# Antibody Fv variants against a DUF86 domain-containing protein

The target is a DUF86 domain-containing protein from Actinomycetota.

Target sequence: MVDEARVARLLRSVTDDLAVLRAEAAADRDRRADRLWLSGVKYLFVTAIEGCVDVAQHVCSSEGWGPPATNADALRLLGRHGFVDDEVAQRVARAVGFRNVLVHDYVEVDDEIVVARLGDLSDLEAFVAAVAARL

Starting Fv, with heavy (HC) and light (LC) chains each numbered sequentially: VH: EVKLVESGGDLVKPGGSLKLSCAASGFTLEDDWTSWVRQTPDKRLEWVATIPGRFGIKYYPDSVKGRFTISRDNAKNTLYLQIDSLKSEDTAIYFCARKFLVYYFDYWGQGTSVTVSS VL: DIVMTQSPATLSVTPGDRVSLSCRASQTVHKNLHWYQQKSHESPRLLIKFTSKLVSGIPSRFSGSGSGSDFTLSINSVEPEDVGVYYCQNKHSLITTFGGGTKLEIK

Predicted complex (target, then binder):
């Protein structure tokens, strides 16, 4: 059985990260010039996506689905088993690839890709809403 | 047991200012999202402010932006609403409410009454 | 901003009646639509979250349905204690919006 209190805590952490990212999507030129700004944005994407993975891993473990072969597979399993809509699961599973680039190629990541992702948080927001609706 | 208790409502003149308080117990304000929602005399409900948990920015509808300020004292576990440049349309019962994430209000206080009259 | 339109404004019924309360959003809110009950001299109380999920402790005679922009709260056999005002609420982006309410009263 899914531990609803644990899932709610994970979703709150993700929601807090997304609230900051949404605010920073409106950042002006002077704020974006701050050396720490982009690093903070990258970090919050990492923690937000990791929170979504943690939810998926917990649900899979609790339901006996898997074990998933990868973190992205954990998210896809939620869609295959109907815990969330499959389209939502696939969208957030692709975000794991973005998280991996941020973690492994932090210095080399294309800043314009990060800024473009900041303009569209809908994949992560849809996942949070879909999981929250199951609580 | 989650409880929210509002206070500070009063009869005030247009153009004045008022600060409402909401004492929270059974949960820690900085761990959750909380809001102010008002009910006007015609029984309509209107959301007027939200403060997120530990991170993020405060949110307001355009109708009150610039006049209303939500704030929190974590040591006292108390939520505040500062209302400046009071208008007759601000006459309402003001509720403090806890949000589940960003979606719905799972706990409400009993409300505090604000009347703006000459 | 999303406009939430509730109808009817007032509904007068006899105990035991099956009733439906309508809420229409001006644009899609998917399933992010919640229902509250407010009895006289009380605070609002959450009845239904995410369109159709009944809150623990709420009587099973209450149910919710719909999707996108059209939503319904149903009471399959009205009790005298159900008198009050019913509100729908959505969140779109960072904006929270309530409907105007439907007053339920007993003839």
């Amino acid at each position: 059985m899914v531990d609803e209190a644990r899932v709610a805590r994970l979703l709150r952490s993700v929601t807090d990260d997304l609230a900051v990212l949404r605010a920073e999507a409106a950042a002006d030129r002077d704020r974006r010039a701050d050396r720490l700004w982009l690093s903070g944005v990258k970090y919050l994407f990492v923690t937000a996506i990791e929170g979504c993975v943690d939810v998926a891993q917990h649900v899979c473990s609790s339901e006996g689905w898997g074990p998933p072969a990868t973190n992205a597979d954990a998210l896809r399993l939620l869609g295959r088993h109907g815990f969330v809509d499959d389209e939502v699961a696939q969208r957030v599973a692709r975000a794991v690839g973005f998280r991996n680039v941020l973690v492994h190629d932090y210095v080399e990541v294309d800043d314009e890709i990060v800024v473009a992702r900041l303009g569209d948080l809908s994949d992560l927001e849809a996942f949070v809403a879909a999981v929250a609706a199951r609580l | 047991e989650v409880k929210l208790v509002e206070s500070g409502g009063d009869l005030v003149k247009p153009g004045g200012s008022l600060k409402l308080s909401c004492a929270a117990s059974g949960f820690t304000l900085e761990d959750d999202w909380t809001s102010w929602v008002r009910q006007t005399p015609d029984k309509r409900l209107e959301w007027v402010a939200t403060i997120p948990g530990r991170f993020g920015i405060k949110y307001y509808p355009d109708s009150v932006k610039g006049r209303f300020t939500i704030s929190r004292d974590n040591a006292k576990n108390t939520l505040y609403l500062q209302i400046d440049s009071l208008k007759s349309e601000d006459t309402a019962i003001y509720f403090c409410a806890r949000k589940f994430l960003v979606y719905y209000f799972d706990y409400w206080g009993q409300g505090t009454s604000v009347t703006v009259s000459s | 901003d999303i406009v939430m339109t509730q109808s009817p404004a007032t509904l007068s019924v006899t105990p035991g009646d099956r009733v439906s309360l309508s809420c229409r959003a001006s644009q899609t809110v998917h399933k992010n639509l919640h229902w509250y009950q407010q009895k006289s001299h009380e605070s609002p109380r959450l009845l239904i979250k995410f369109t159709s999920k009944l809150v623990s402790g709420i009587p099973s005679r209450f149910s919710g349905s719909g999707s996108g922009s059209d939503f319904t709260l149903s009471i399959n056999s009205v009790e005298p204690e159900d008198v009050g005002v019913y509100y729908c609420q959505n969140k779109h982006s960072l904006i929270t919006t309530f409907g105007g309410g439907t007053k339920l009263e007993i003839k």

All structures and binding outcomes here are computed predictions, not measurements.

## LC K49I

LC Lys49, a framework residue, hydrogen-bonds to the backbone of target Leu135. Our model estimates that swapping it for isoleucine greatly diminishes binding. The candidate has no reliable bound pose, and the starting design remains the current lead. Isoleucine probably lacks the reach and polar tip needed at the target's C-terminal end.

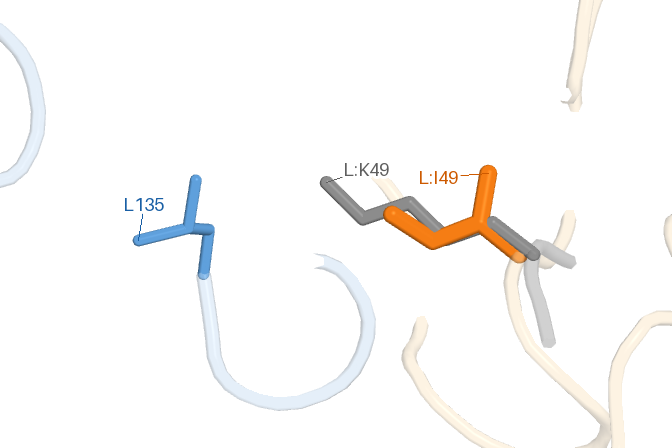
LC K49I beside target Leu135, with the old side chain in gray, the new one in orange and target residues in blue. Throughout, dashed lines are the polar contacts of just the one model drawn; some don't hold up in repeat predictions, and the text doesn't count them.

## HC Y103A

HC Tyr103, in CDR-H3, lies against target Ala129 and Ala132 and hydrogen-bonds to the Ala129 backbone. With alanine here, the complex is predicted to form far less readily, and the swap is dropped. No convincing pose emerges, plausibly because a methyl group cannot cover the helix surface that the ring occupies.

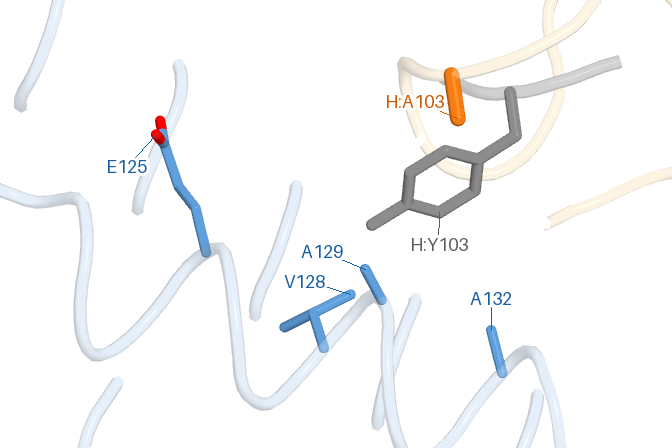
HC Y103A with target Glu125, Val128, Ala129 and Ala132.

## LC L94F

LC Leu94, in CDR-L3, rests against target Arg22. Predicted engagement of the target intensifies with phenylalanine, and this candidate becomes the current lead. The ring keeps the Arg22 contact and reaches target Ala19, while HC Phe55 loses its packing on target Asp16. The broader side chain may suit this site, though the contacts alone do not establish the reason.

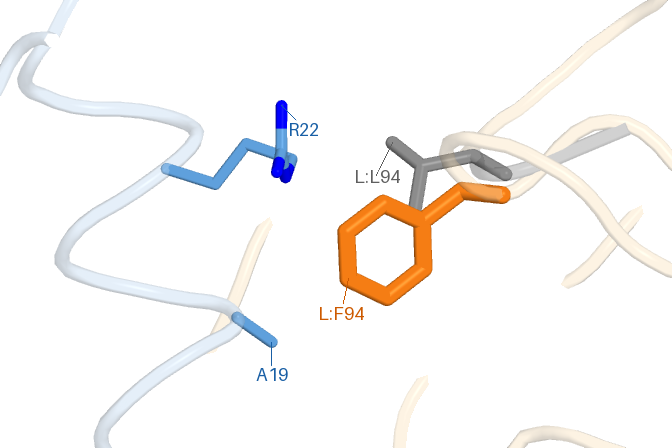
LC L94F with target Ala19 and Arg22.

## LC N32R

LC Asn32, in CDR-L1, only grazes target Ala129. With arginine in its place, predicted affinity is much worse, and the current lead stands. The model cannot place this candidate with confidence. A long, charged side chain may crowd the alanine-rich surface nearby.

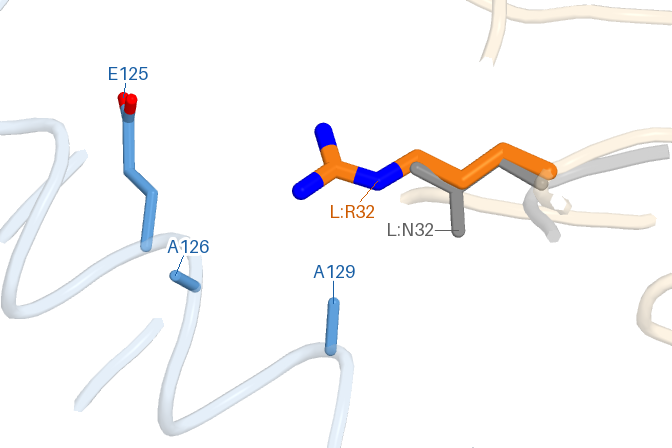
LC N32R with target Glu125, Ala126 and Ala129.

## HC D32L

HC Asp32, in CDR-H1, forms a salt bridge with target Arg12. Our model estimates that leucine boosts binding, so the swap joins the current lead. Leu32 packs against Arg12 instead of pairing with its charge. Covering the arginine's hydrocarbon stem may be worth more than a salt bridge that competes with water.

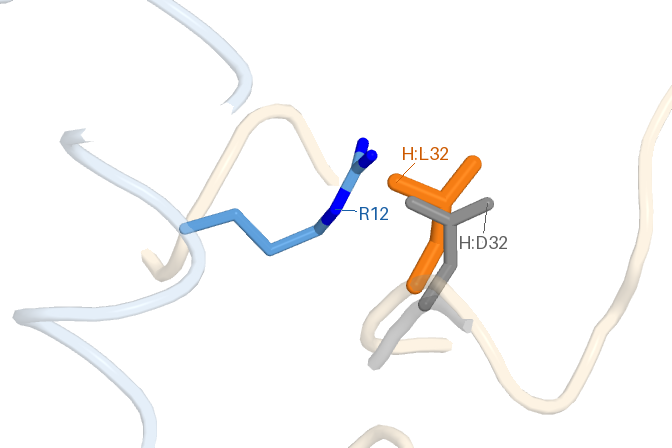
HC D32L beside target Arg12.

## HC P52T

HC Pro52, in CDR-H2, has no persistent contact with the target. If it becomes threonine, the complex is expected to form far more readily, and this swap is also carried forward.

Thr52 itself only brushes target Asp16, but its neighbors gain contacts. The HC Arg54 backbone hydrogen-bonds to Asp16, HC Phe55 again packs against that residue, and HC Ile57 meets target Ala19. Removing proline's backbone constraint probably lets the loop settle onto the helix.

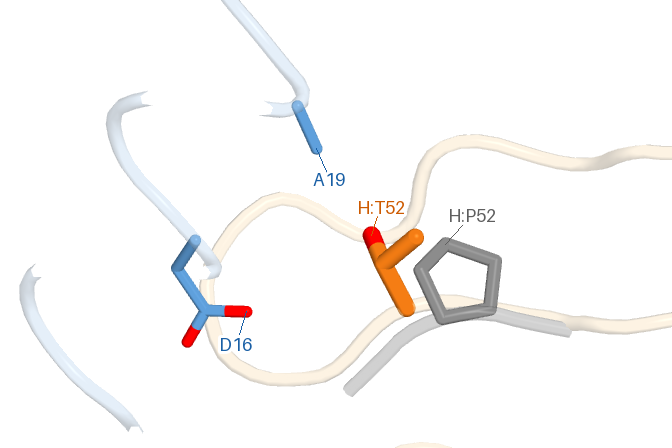
HC P52T with target Asp16 and Ala19.

## HC Y103I

HC Tyr103 still covers target Ala129 and Ala132 and bonds to the Ala129 backbone. Modelled engagement wanes sharply in the isoleucine variant, so the current lead keeps tyrosine.

Ile103 makes only glancing contact with those alanines. HC Phe100 loses target Ala132 and HC Ile57 loses target Ala19, although HC Tyr59 picks up Ala19. Hydrophobicity alone seems insufficient, as a branched side chain cannot supply a ring's flat face.

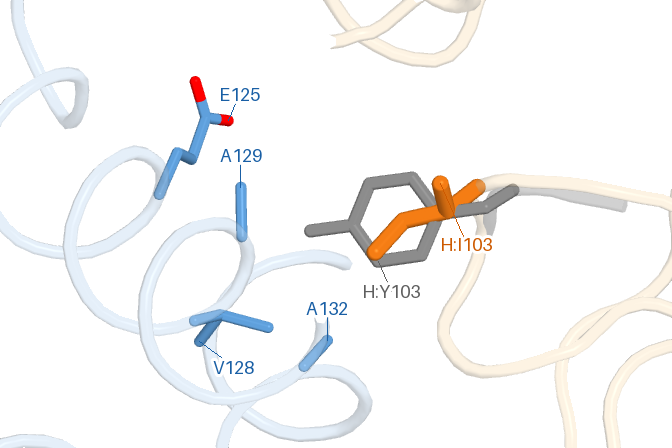
HC Y103I with target Glu125, Val128, Ala129 and Ala132.

## HC L32Y

HC Leu32 packs against target Arg12. With tyrosine, predicted affinity improves, and the candidate becomes the current lead.

Tyr32 retains the packing and adds a hydrogen bond to Arg12. Backbone hydrogen bonds also appear from HC Asp31 to Arg12 and from HC Gly53 to target Asp16. Tyrosine likely suits arginine because it offers both a nonpolar face and a polar group.

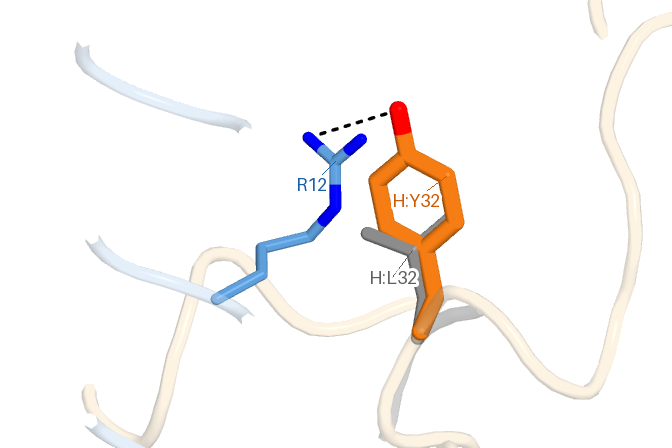
HC L32Y beside target Arg12.

## HC W33H

HC Trp33, in CDR-H1, lies across target Thr15 and Ala19 and hydrogen-bonds to target Asp16. Our model estimates that histidine greatly diminishes binding, and the swap is not kept.

His33 preserves the hydrogen bond but not the packing. Other HC residues reach Thr15 and Ala19, while the bond from HC Gly53 to Asp16 and the contact of HC Phe100 with target Ala132 disappear. The indole's size appears to matter beyond its hydrogen bond.

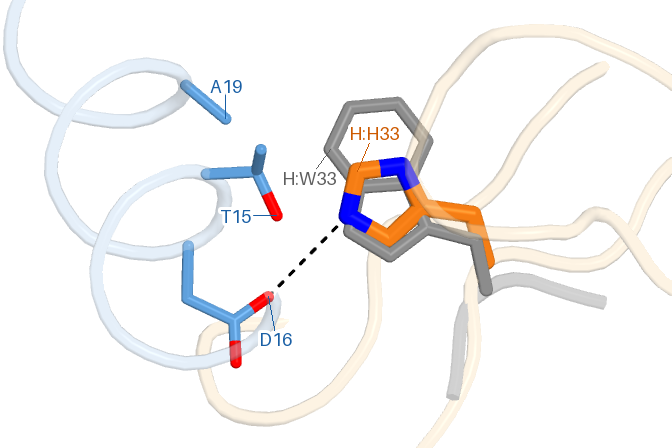
HC W33H with target Thr15, Asp16 and Ala19.

## HC F100L

HC Phe100, in CDR-H3, contacts target Ala132 and Leu135. With leucine, the complex is predicted to form less readily, leaving the current lead unchanged.

Leu100 loses that packing and only skims target Arg12. HC Leu101 shifts from Arg12 toward target Ala8 and Ala132, and HC Tyr32 loses its hydrogen bond to Arg12. The phenyl ring may therefore help position the surrounding residues as well as cover the target.

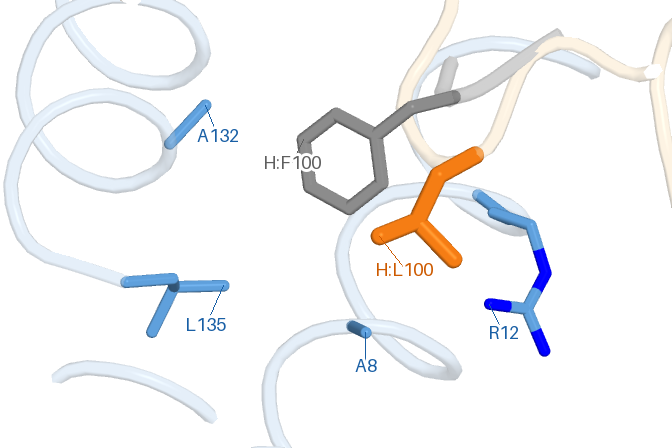
HC F100L with target Ala8, Arg12, Ala132 and Leu135.

## LC F94R

In the current lead, LC Phe94 touches only target Arg22. Predicted engagement persists essentially unchanged in the arginine variant, and phenylalanine is retained. LC Arg94 makes no lasting target contact, so packing on Arg22 seems dispensable. The contacts thus do not explain why phenylalanine outperforms leucine here.

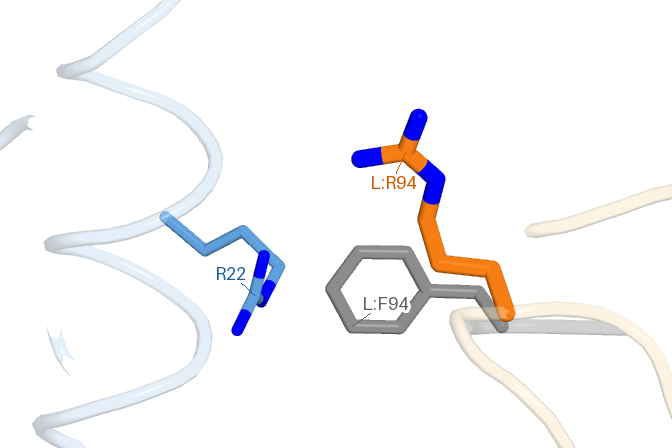
LC F94R beside target Arg22.

## HC W33S

HC Trp33 provides packing on target Thr15 and Ala19 and a hydrogen bond to target Asp16. With serine, predicted affinity is much worse, so tryptophan stays.

Ser33 holds no stable contact with the target. As with histidine, HC Gly53 loses Asp16 and HC Phe100 loses target Ala132, suggesting that the large ring also supports neighboring loops.

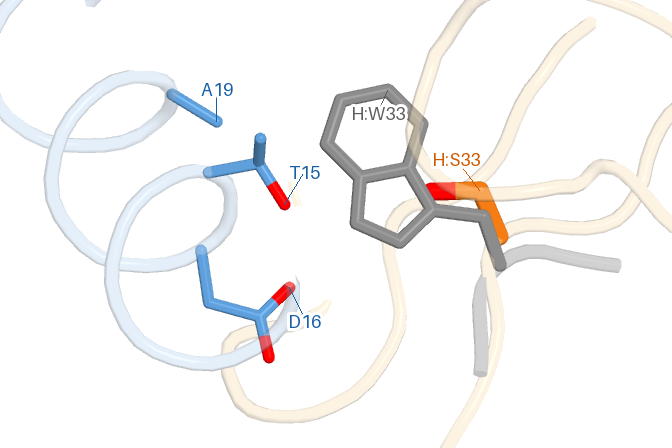
HC W33S with target Thr15, Asp16 and Ala19.

## HC F55Y

HC Phe55, in CDR-H2, sits against target Asp16 and Val20. Our model estimates that tyrosine leaves binding about the same, and the swap is not adopted. Tyr55 keeps this packing and hydrogen-bonds to target Asp17, but HC Gly53 loses its bond to Asp16. The gain and loss may offset each other.

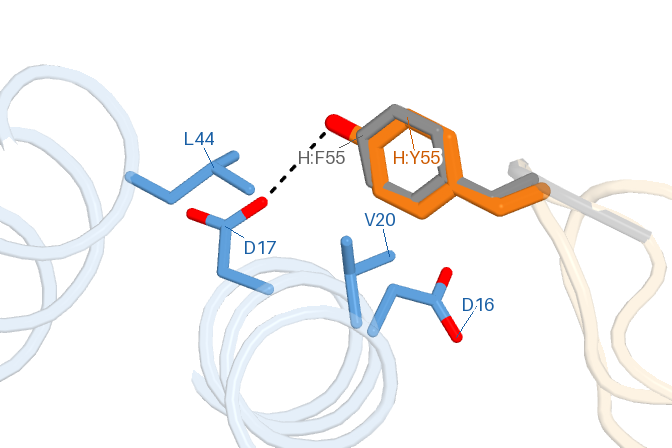
HC F55Y with target Asp16, Asp17, Val20 and Leu44.

## HC Y103F

HC Tyr103 combines ring packing on target Ala129 and Ala132 with a hydrogen bond to the Ala129 backbone. If it becomes phenylalanine, the complex is expected to form about as readily, and the current lead stands.

Phe103 lacks the hydrogen bond but covers both alanines and target Val128, while HC Leu101 and Val102 gain contact with target Thr15. Together with the alanine and isoleucine candidates, this suggests that the ring matters more than the hydroxyl.

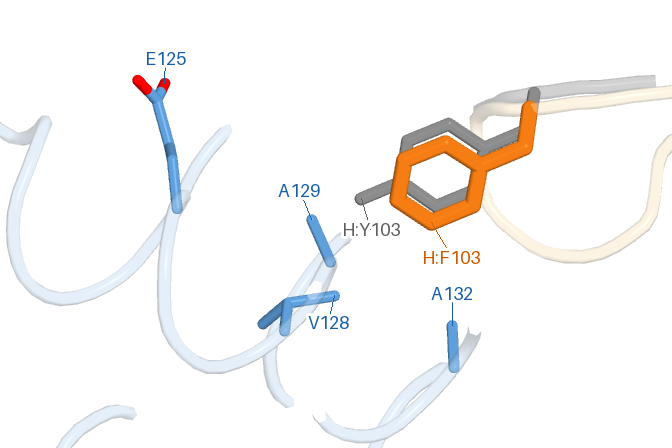
HC Y103F with target Glu125, Val128, Ala129 and Ala132.

## The resulting design

The best design carries HC D32Y/P52T and LC L94F. It is predicted to bind far better than the starting Fv, with a confidently modelled interface.

Final sequence: VH: EVKLVESGGDLVKPGGSLKLSCAASGFTLEDYWTSWVRQTPDKRLEWVATITGRFGIKYYPDSVKGRFTISRDNAKNTLYLQIDSLKSEDTAIYFCARKFLVYYFDYWGQGTSVTVSS VL: DIVMTQSPATLSVTPGDRVSLSCRASQTVHKNLHWYQQKSHESPRLLIKFTSKLVSGIPSRFSGSGSGSDFTLSINSVEPEDVGVYYCQNKHSFITTFGGGTKLEIK

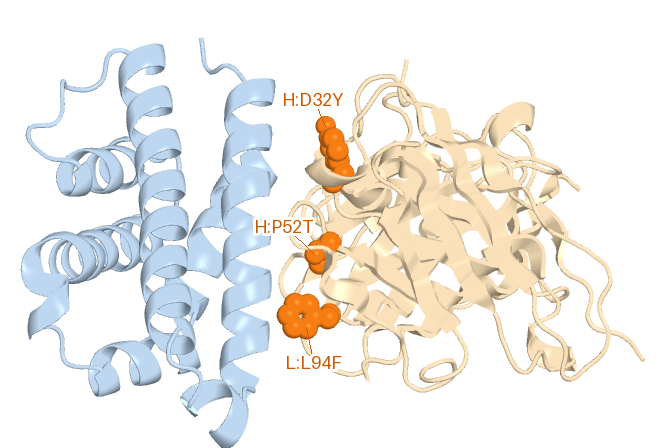
The whole final complex, with the target in pale blue, the binder in pale orange and side chains that differ from the start as orange spheres.

## What the target wants from a binder

Along the target helix from Arg12 to Val20, the predictions favor aromatic packing combined with hydrogen bonds. Tyrosine at HC 32 serves target Arg12, and tryptophan at HC 33 covers target Thr15 and Ala19 while bonding to Asp16. Threonine rather than proline at HC 52 appears to bring CDR-H2 against Asp16, with HC Arg54 forming a salt bridge to target Asp17. Either phenylalanine or tyrosine suits HC 55.

At the target's C-terminal end, the predictions favor flat rings over the alanine-rich surface: phenylalanine at HC 100, and tyrosine or phenylalanine at HC 103. They also favor keeping LC Lys49 for the backbone of target Leu135. LC Phe50 and Lys53 contact this region too, but are untested. LC 94 is more permissive, accepting phenylalanine or arginine.

The predictions disfavor shrinking HC Trp33, replacing the rings at HC 100 or 103 with aliphatic side chains, and placing isoleucine at LC 49 or arginine at LC 32.